Q: The target is cytochrome c-555 from Chlorobaculum tepidum: YDAAAGKATYDASCATCHKTGMMGAPKVGDKAAWAPRIAQGMNTLVSKSIKGYKGTKGMMPAKGGNAKLTDAQVGNAVAYMVGQSK

The starting design is a 76-residue minibinder: SNPVLSEDHVEALRIIGRKLGMPEFAEEIVEAVKKGLVEPAAKLLQRIFDSQEFSEKEKRKIRRLIQFLKDVLRRQ

The two are predicted to dock like this:
């Protein structure tokens, strides 16, 4: 994954929830919120981001609500958010 | 005072939730609006609306909801 390329996708599509915590999204930079998600592994995080996920603490709409994103764009955005939240 | 969504607004959210395969989506947006997260909610709804396919009847309902939230933001 290319975290540097992921910043543009994050700013355009993912920050809506991951900057504000809307719908229970872990905020970027919140190491405590991100640690259990990071422990699931990058492949799991990317897969859940691509297809959408409803958890006990919140929900993630598929591709952050932008169905036009490629799987690579989503993976790069996840890598960006993980790198900012360690 | 945070805005209150009407039954028609909640129905538009349920349409989106069915499209996303997420039946709890409407409740999550209602809670976000109650918490004052109107701008993030409006941005997310606009993104979904622009990137997903809906019928013309569904589009009218969703546009009314998005416009309502945008109008609320203009009054703040």
């Amino acid at each position: 994954y290319d975290a540097a390329a992921g910043k543009a996708t994050y700013d355009a599509s993912c920050a809506t929830c991951h900057k504000t915590g809307m719908m229970g999204a872990p905020k970027v930079g919140d190491k405590a919120a991100w640690a259990p998600r990071i422990a699931q592994g990058m492949n799991t995080l990317v897969s859940k981001s691509i297809k959408g996920y409803k958890g006990t603490k919140g929900m993630m709409p598929a591709k952050g609500g932008n169905a036009k994103l490629t799987d690579a764009q989503v993976g790069n955005a996840v890598a960006y958010m993980v790198g900012q939240s360690k | 005072s945070n805005p209150v969504l009407s039954e028609d607004h909640v129905e538009a959210l349920r349409i989106i939730g069915r499209k996303l395969g997420m039946p709890e989506f409407a409740e999550e947006i209602v809670e976000a609006v109650k918490k004052g997260l109107v701008e993030p909610a409006a941005k997310l709804l606009q993104r979904i609306f622009d990137s997903q396919e809906f019928s013309e009847k569904e589009k009218r309902k969703i546009r009314r909801l998005i416009q309502f939230l945008k109008d609320v933001l203009r009054r703040q």

Where do they meet?

A: Every structure and binding effect described here is computed, not measured. The binder's second helix and nearby loops cover target Met22, Met23 and Met59. Its third helix reaches target Ser13, Thr16 and the loop from Gly65 to Lys68. Both chains have a Met22, so I label target residues as the target's; the rest are the binder's.

Q: Ala32 and Leu44 touch target Met22, and Arg47 hydrogen-bonds to target Ala12, Ser13 and Thr16. Do A32S, L44H and R47Q leave binding better or worse?

A: Slightly worse, by prediction, so the start remains the working design. No reliable pose emerges. Polar side chains may suit the methionine surface poorly, but the swaps cannot be separated.

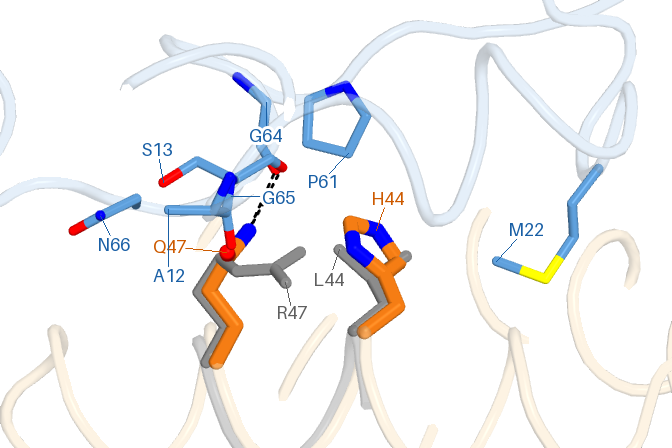
R47Q and L44H near target Ser13, Met22 and Gly65, with old side chains gray, new ones orange and target residues blue. In every panel, a dashed line is a polar contact in that particular model; the text counts only contacts that most of the models share.

Q: Is a variant with M22I, P40L and K43T likely to gain or lose affinity? Binder Met22 lies against target Tyr53, Met59 and Pro61, Pro40 meets target Thr20 and Met22, and Lys43 grazes target Thr16.

A: It is predicted to lose affinity, and its placement is uncertain. Branched isoleucine may fit badly, or losing proline may alter the third helix.

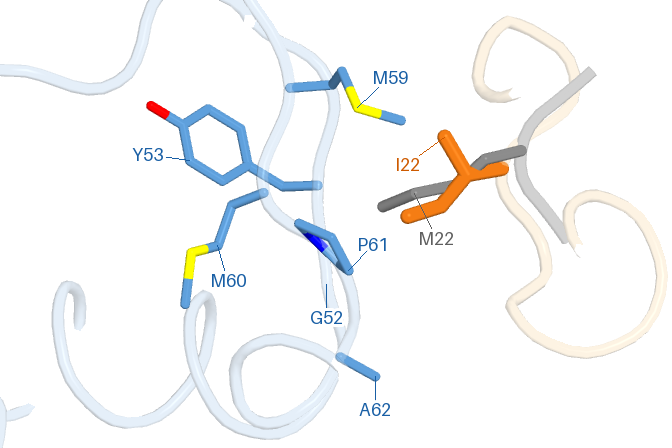
M22I beside target Tyr53, Met59 and Pro61.

Q: Can I order E28F, F68H and K70R without losing binding? Glu28 rests on target Met23 and Met59; the other two make no lasting contact.

A: Yes, predicted binding holds steady, though the swaps are not kept. Phe28 retains both methionines and adds target Gly58, while Glu24 gains a salt bridge to target Lys54. The added contacts bring no evident benefit.

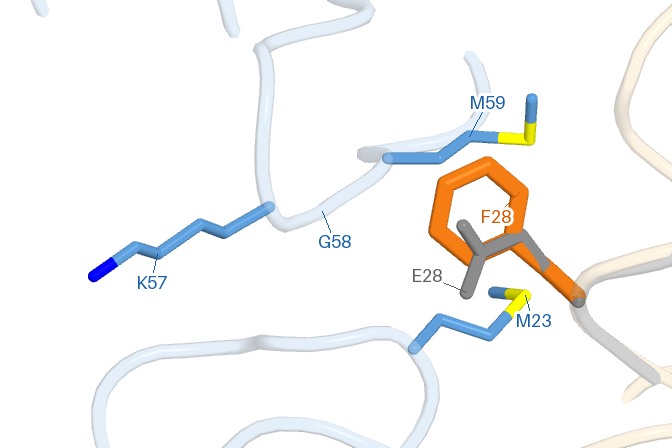
E28F beside target Met23, Gly58 and Met59.

Q: Are M22E, E24L and L37V better or worse? Binder Met22 sits by target Tyr53, Glu24 by target Lys54, and Leu37 by target Met22.

A: Worse in the prediction, with no dependable structure. A negative charge may be unwelcome against target Tyr53 and Met59, though either other swap could contribute.

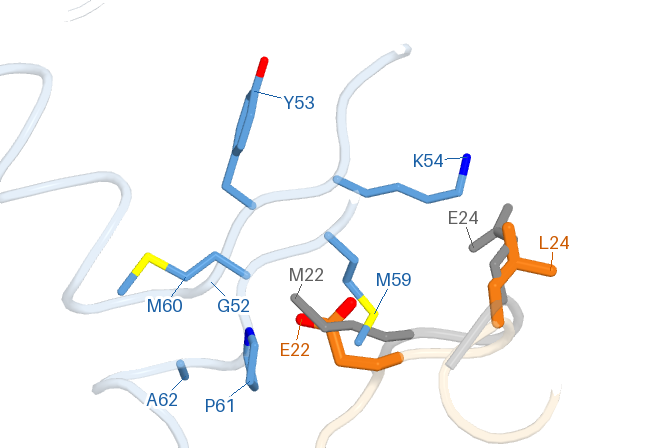
M22E and E24L near target Tyr53, Lys54 and Met59.

Q: Assess E28L, R47V and S51T. Glu28 touches the target methionines, Arg47 bonds to the target helix, and Ser51 hydrogen-bonds to the backbone of target Gly65 and Ala67.

A: Expect a loss of affinity. The new contacts are unresolved, but valine and threonine branch close to the backbone and might crowd the target loop.

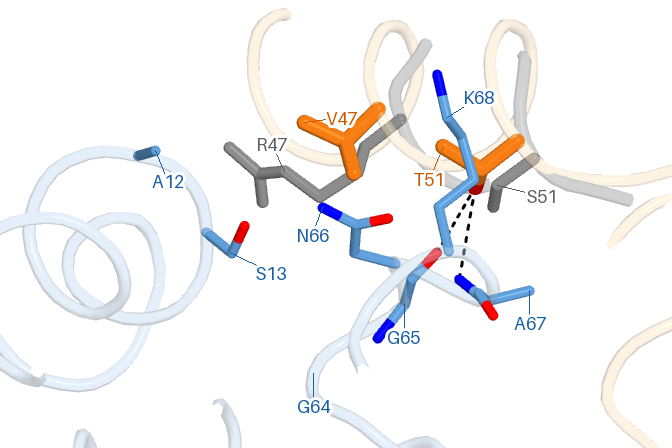
S51T and R47V near target Ser13, Gly65 and Ala67.

Q: Is it safe to order K34R, L37Q and K57E? Only Leu37 has a steady partner, target Met22.

A: Yes, modelled binding is about level, and the working design stays. Gln37 still touches target Met22, suggesting that this position tolerates a polar side chain of similar reach.

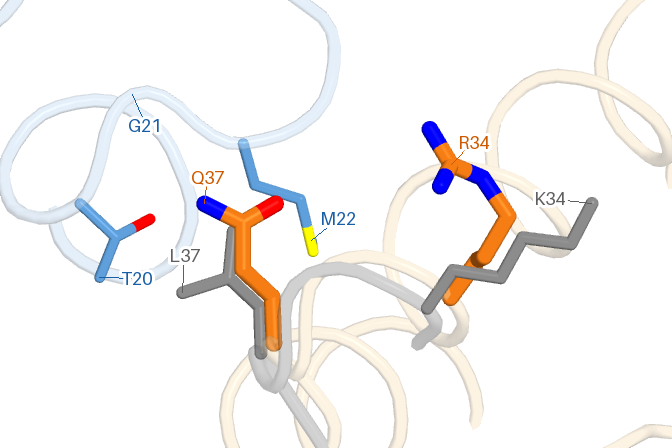
L37Q and K34R with target Thr20, Gly21 and Met22.

Q: Do E28W, I48Q and S51N help or hurt? Glu28 meets target Met23 and Met59, while Ile48 and Ser51 hydrogen-bond to the backbone of target Gly65.

A: They hurt predicted binding and leave no trustworthy pose. Tryptophan may be too bulky, or the other swaps may disturb the fit around target Gly65.

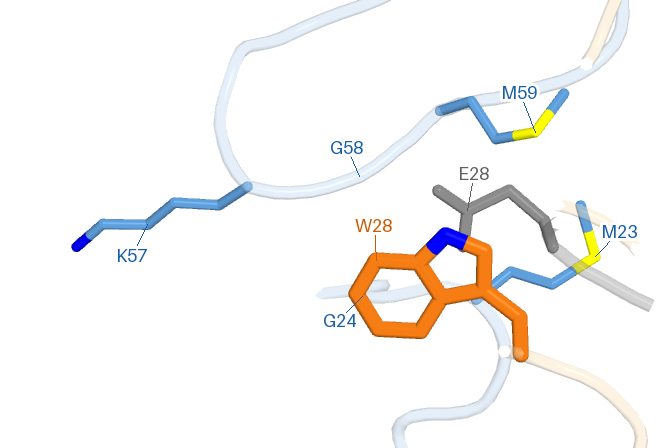
E28W beside target Met23, Gly58 and Met59.

Q: Would E31R, R47Q and Q52Y gain or lose affinity? Glu31 has no steady contact, Arg47 bonds to target Ala12, Ser13 and Thr16, and Gln52 only brushes target Ala67.

A: They gain predicted affinity, and this becomes the working design. Gln47 hydrogen-bonds to the backbone of target Ser13 and Gly64, Tyr52 rests on target Ala67, and Pro40 gains a backbone hydrogen bond to target Thr16. Arg31 finds no partner. The fit of Gln47 or the broader surface of Tyr52 may explain the gain.

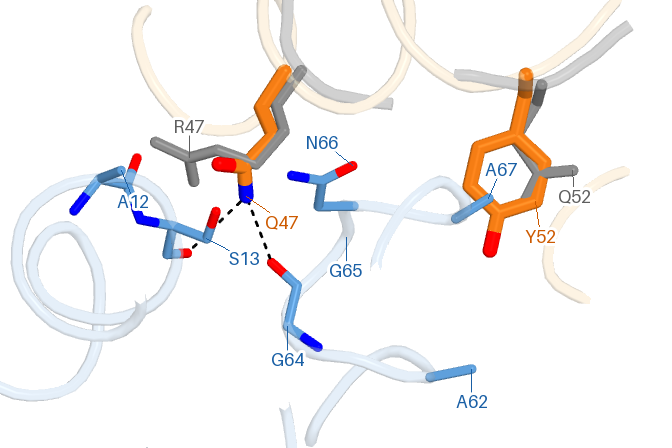
R47Q and Q52Y near target Ser13, Gly64 and Ala67.

Q: Can I order P40L, K43L and L44K without worry? Pro40 touches target Thr16, Thr20 and Met22, Lys43 skims target Thr16, and Leu44 covers target Thr16, Met22 and Met23.

A: No, predicted binding drops sharply, with no convincing pose. Lys44 would plausibly bury a charge against the methionines. P40L also appears in an earlier losing variant and may share the blame.

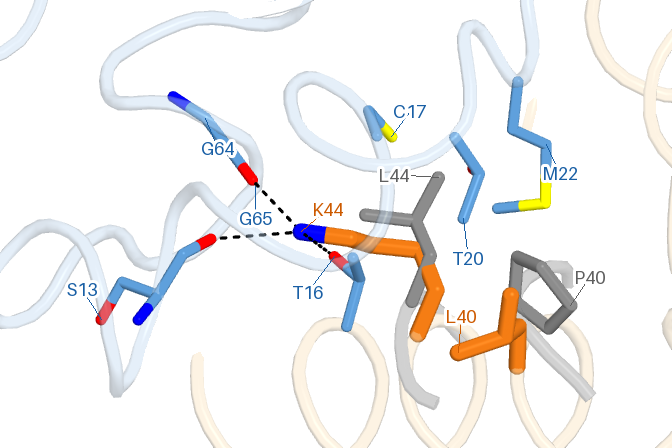
L44K and P40L near target Thr16, Thr20 and Met22.

Q: Tell me whether E28M, D50N and R60I bind better or worse. Glu28 lies on target Met23 and Met59, Asp50 has a backbone hydrogen bond to target Lys68, and Arg60 lacks a steady partner.

A: Neither; computed binding looks about equal, so nothing carries forward. Met28 and Asn50 preserve those contacts, suggesting that neither needs a negative charge.

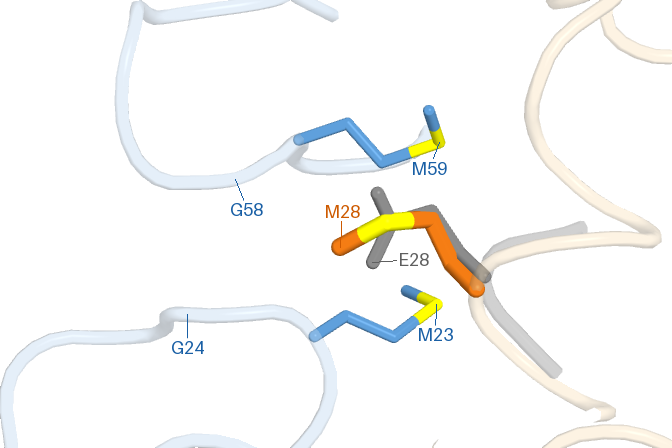
E28M beside target Met23 and Met59.

Q: Assess E28M, Q47M and Y52H. Glu28 has those same partners, Gln47 bridges target Ser13 and Gly64, and Tyr52 leans on target Ala67.

A: Affinity is expected to hold, and the working design stays. Met28 and His52 keep their neighbors. Met47 loses the hydrogen bonds but still fits against target Ser13, Gly65 and Asn66, so shape may matter more there than bonding.

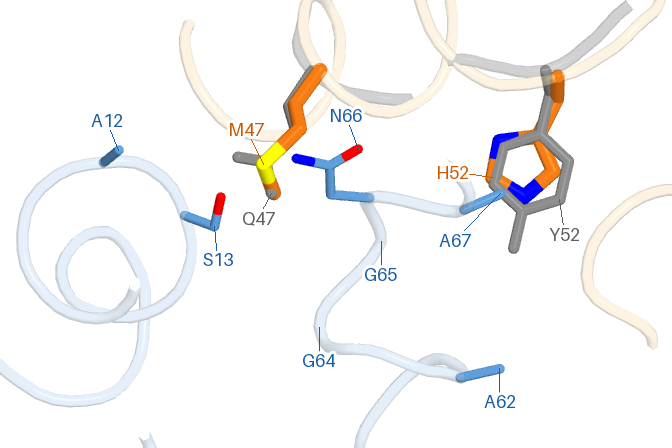
Q47M and Y52H near target Ser13, Asn66 and Ala67.

Q: Can I order E28L, I29Y and S51T and keep binding? Glu28 contacts target Met23, Ile29 hardly reaches it, and Ser51 bonds to target Gly65 and Ala67.

A: No, binding is predicted to fall, and the pose is unclear. E28L and S51T again appear together in a loss. Since position 28 accepts phenylalanine and methionine, Thr51 is the likelier culprit, though Tyr29 could also clash.

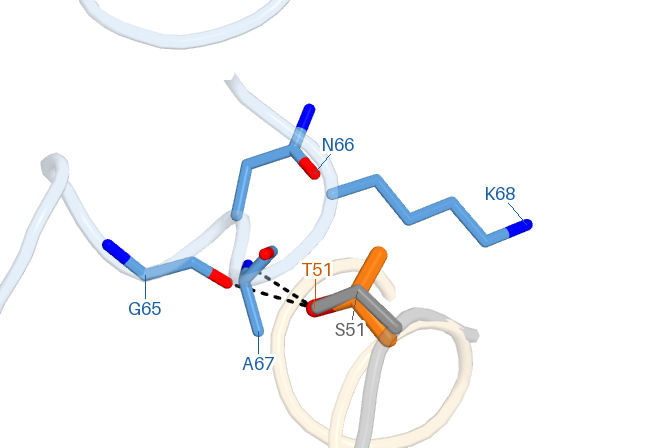
S51T beside target Gly65, Asn66, Ala67 and Lys68.

Q: Are M22R, L37Q and Q47R better or worse? Binder Met22 touches target Gly52, Tyr53 and Met59 through Pro61, Leu37 meets target Met22, and Gln47 bonds to target Ser13 and Gly64.

A: Slightly better by prediction, making this the working design. Arg22 hydrogen-bonds to the backbone of target Lys51 and Gly52 while lying along target Tyr53 and Met59. Gln37 keeps its neighbor, Arg47 regains its original bonds, and Pro40 loses its bond to target Thr16. Arginine's long stem and hydrogen-donating tip may suit position 22.

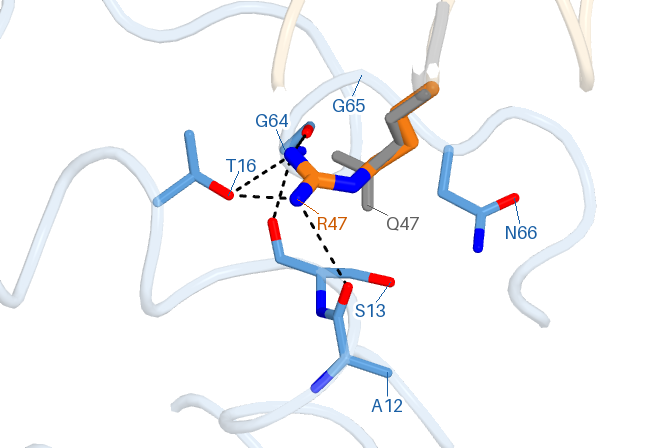
Q47R near target Ala12, Ser13 and Thr16.

Q: Would R14K, R22M and R47Q gain or lose affinity? Arg14 has no stable contact, Arg22 bonds to target Lys51 and Gly52, and Arg47 to the target helix.

A: Likely neither; modelled affinity holds, and the swaps are dropped. Binder Met22 gives up the backbone bonds, while Gln47 again links target Ser13 and Gly64. A loss at one position may offset a gain at the other.

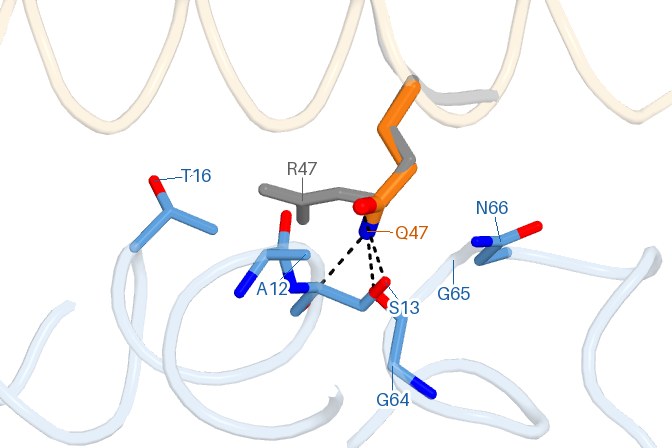
R47Q near target Ser13, Gly64 and Gly65.

Q: Can I safely order P3V, Q37L and R47Q? Pro3 has no steady partner, Gln37 touches target Met22, and Arg47 bonds to target Ala12, Ser13 and Thr16.

A: Yes, binding is predicted to improve, and this becomes the working design. Leu37 rests on target Met22, Gln47 bonds to target Ser13 and Gly64, and Pro40 recovers its bond to target Thr16. Val3 makes no lasting contact. Having Gln47 and Arg22 together plausibly helps, though no swap is isolated.

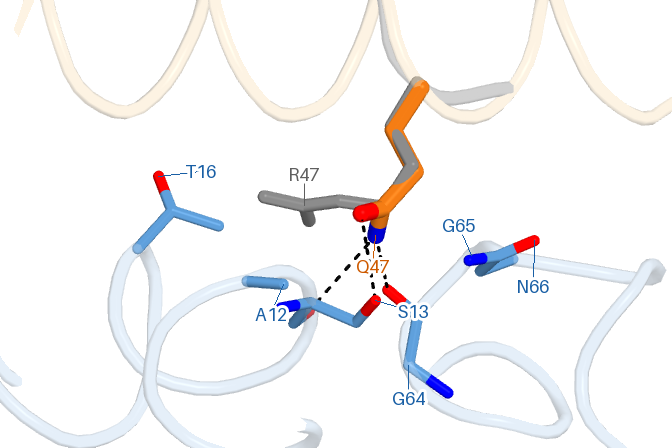
R47Q near target Ser13, Thr16 and Gly64.

Q: Which design is best overall?

A: That one, carrying P3V, M22R, E31R, R47Q and Q52Y: SNVVLSEDHVEALRIIGRKLGRPEFAEEIVRAVKKGLVEPAAKLLQQIFDSYEFSEKEKRKIRRLIQFLKDVLRRQ

Its predicted binding is far better than the start's, with moderate confidence in the interface.

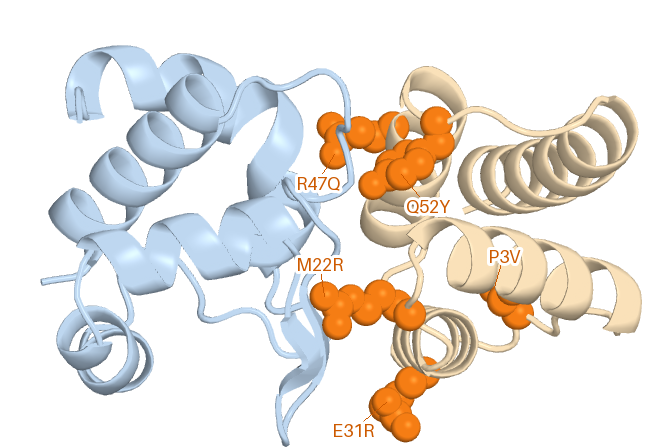
The final complex, with the target pale blue, the binder pale orange and side chains that differ from the start as orange spheres.

Q: What does this target want from a binder?

A: The predictions favor nonpolar cover for target Met22, Met23 and Met59, supplied by Phe25, Ala32, Leu37, Pro40 and Leu44. Around that patch they favor side chains that reach the target's backbone: a long arginine at 22, glutamine at 47 and a small serine at 51. Methionine also seems acceptable at 47, and a tyrosine or histidine ring at 52 can cover target Ala67. Position 28 accepts glutamate, methionine or phenylalanine, and 37 tolerates glutamine.

Because the swaps come in groups, the warnings are tentative. The predictions lean against histidine or lysine at 44, leucine at 40, isoleucine or glutamate at 22, and threonine or asparagine at 51.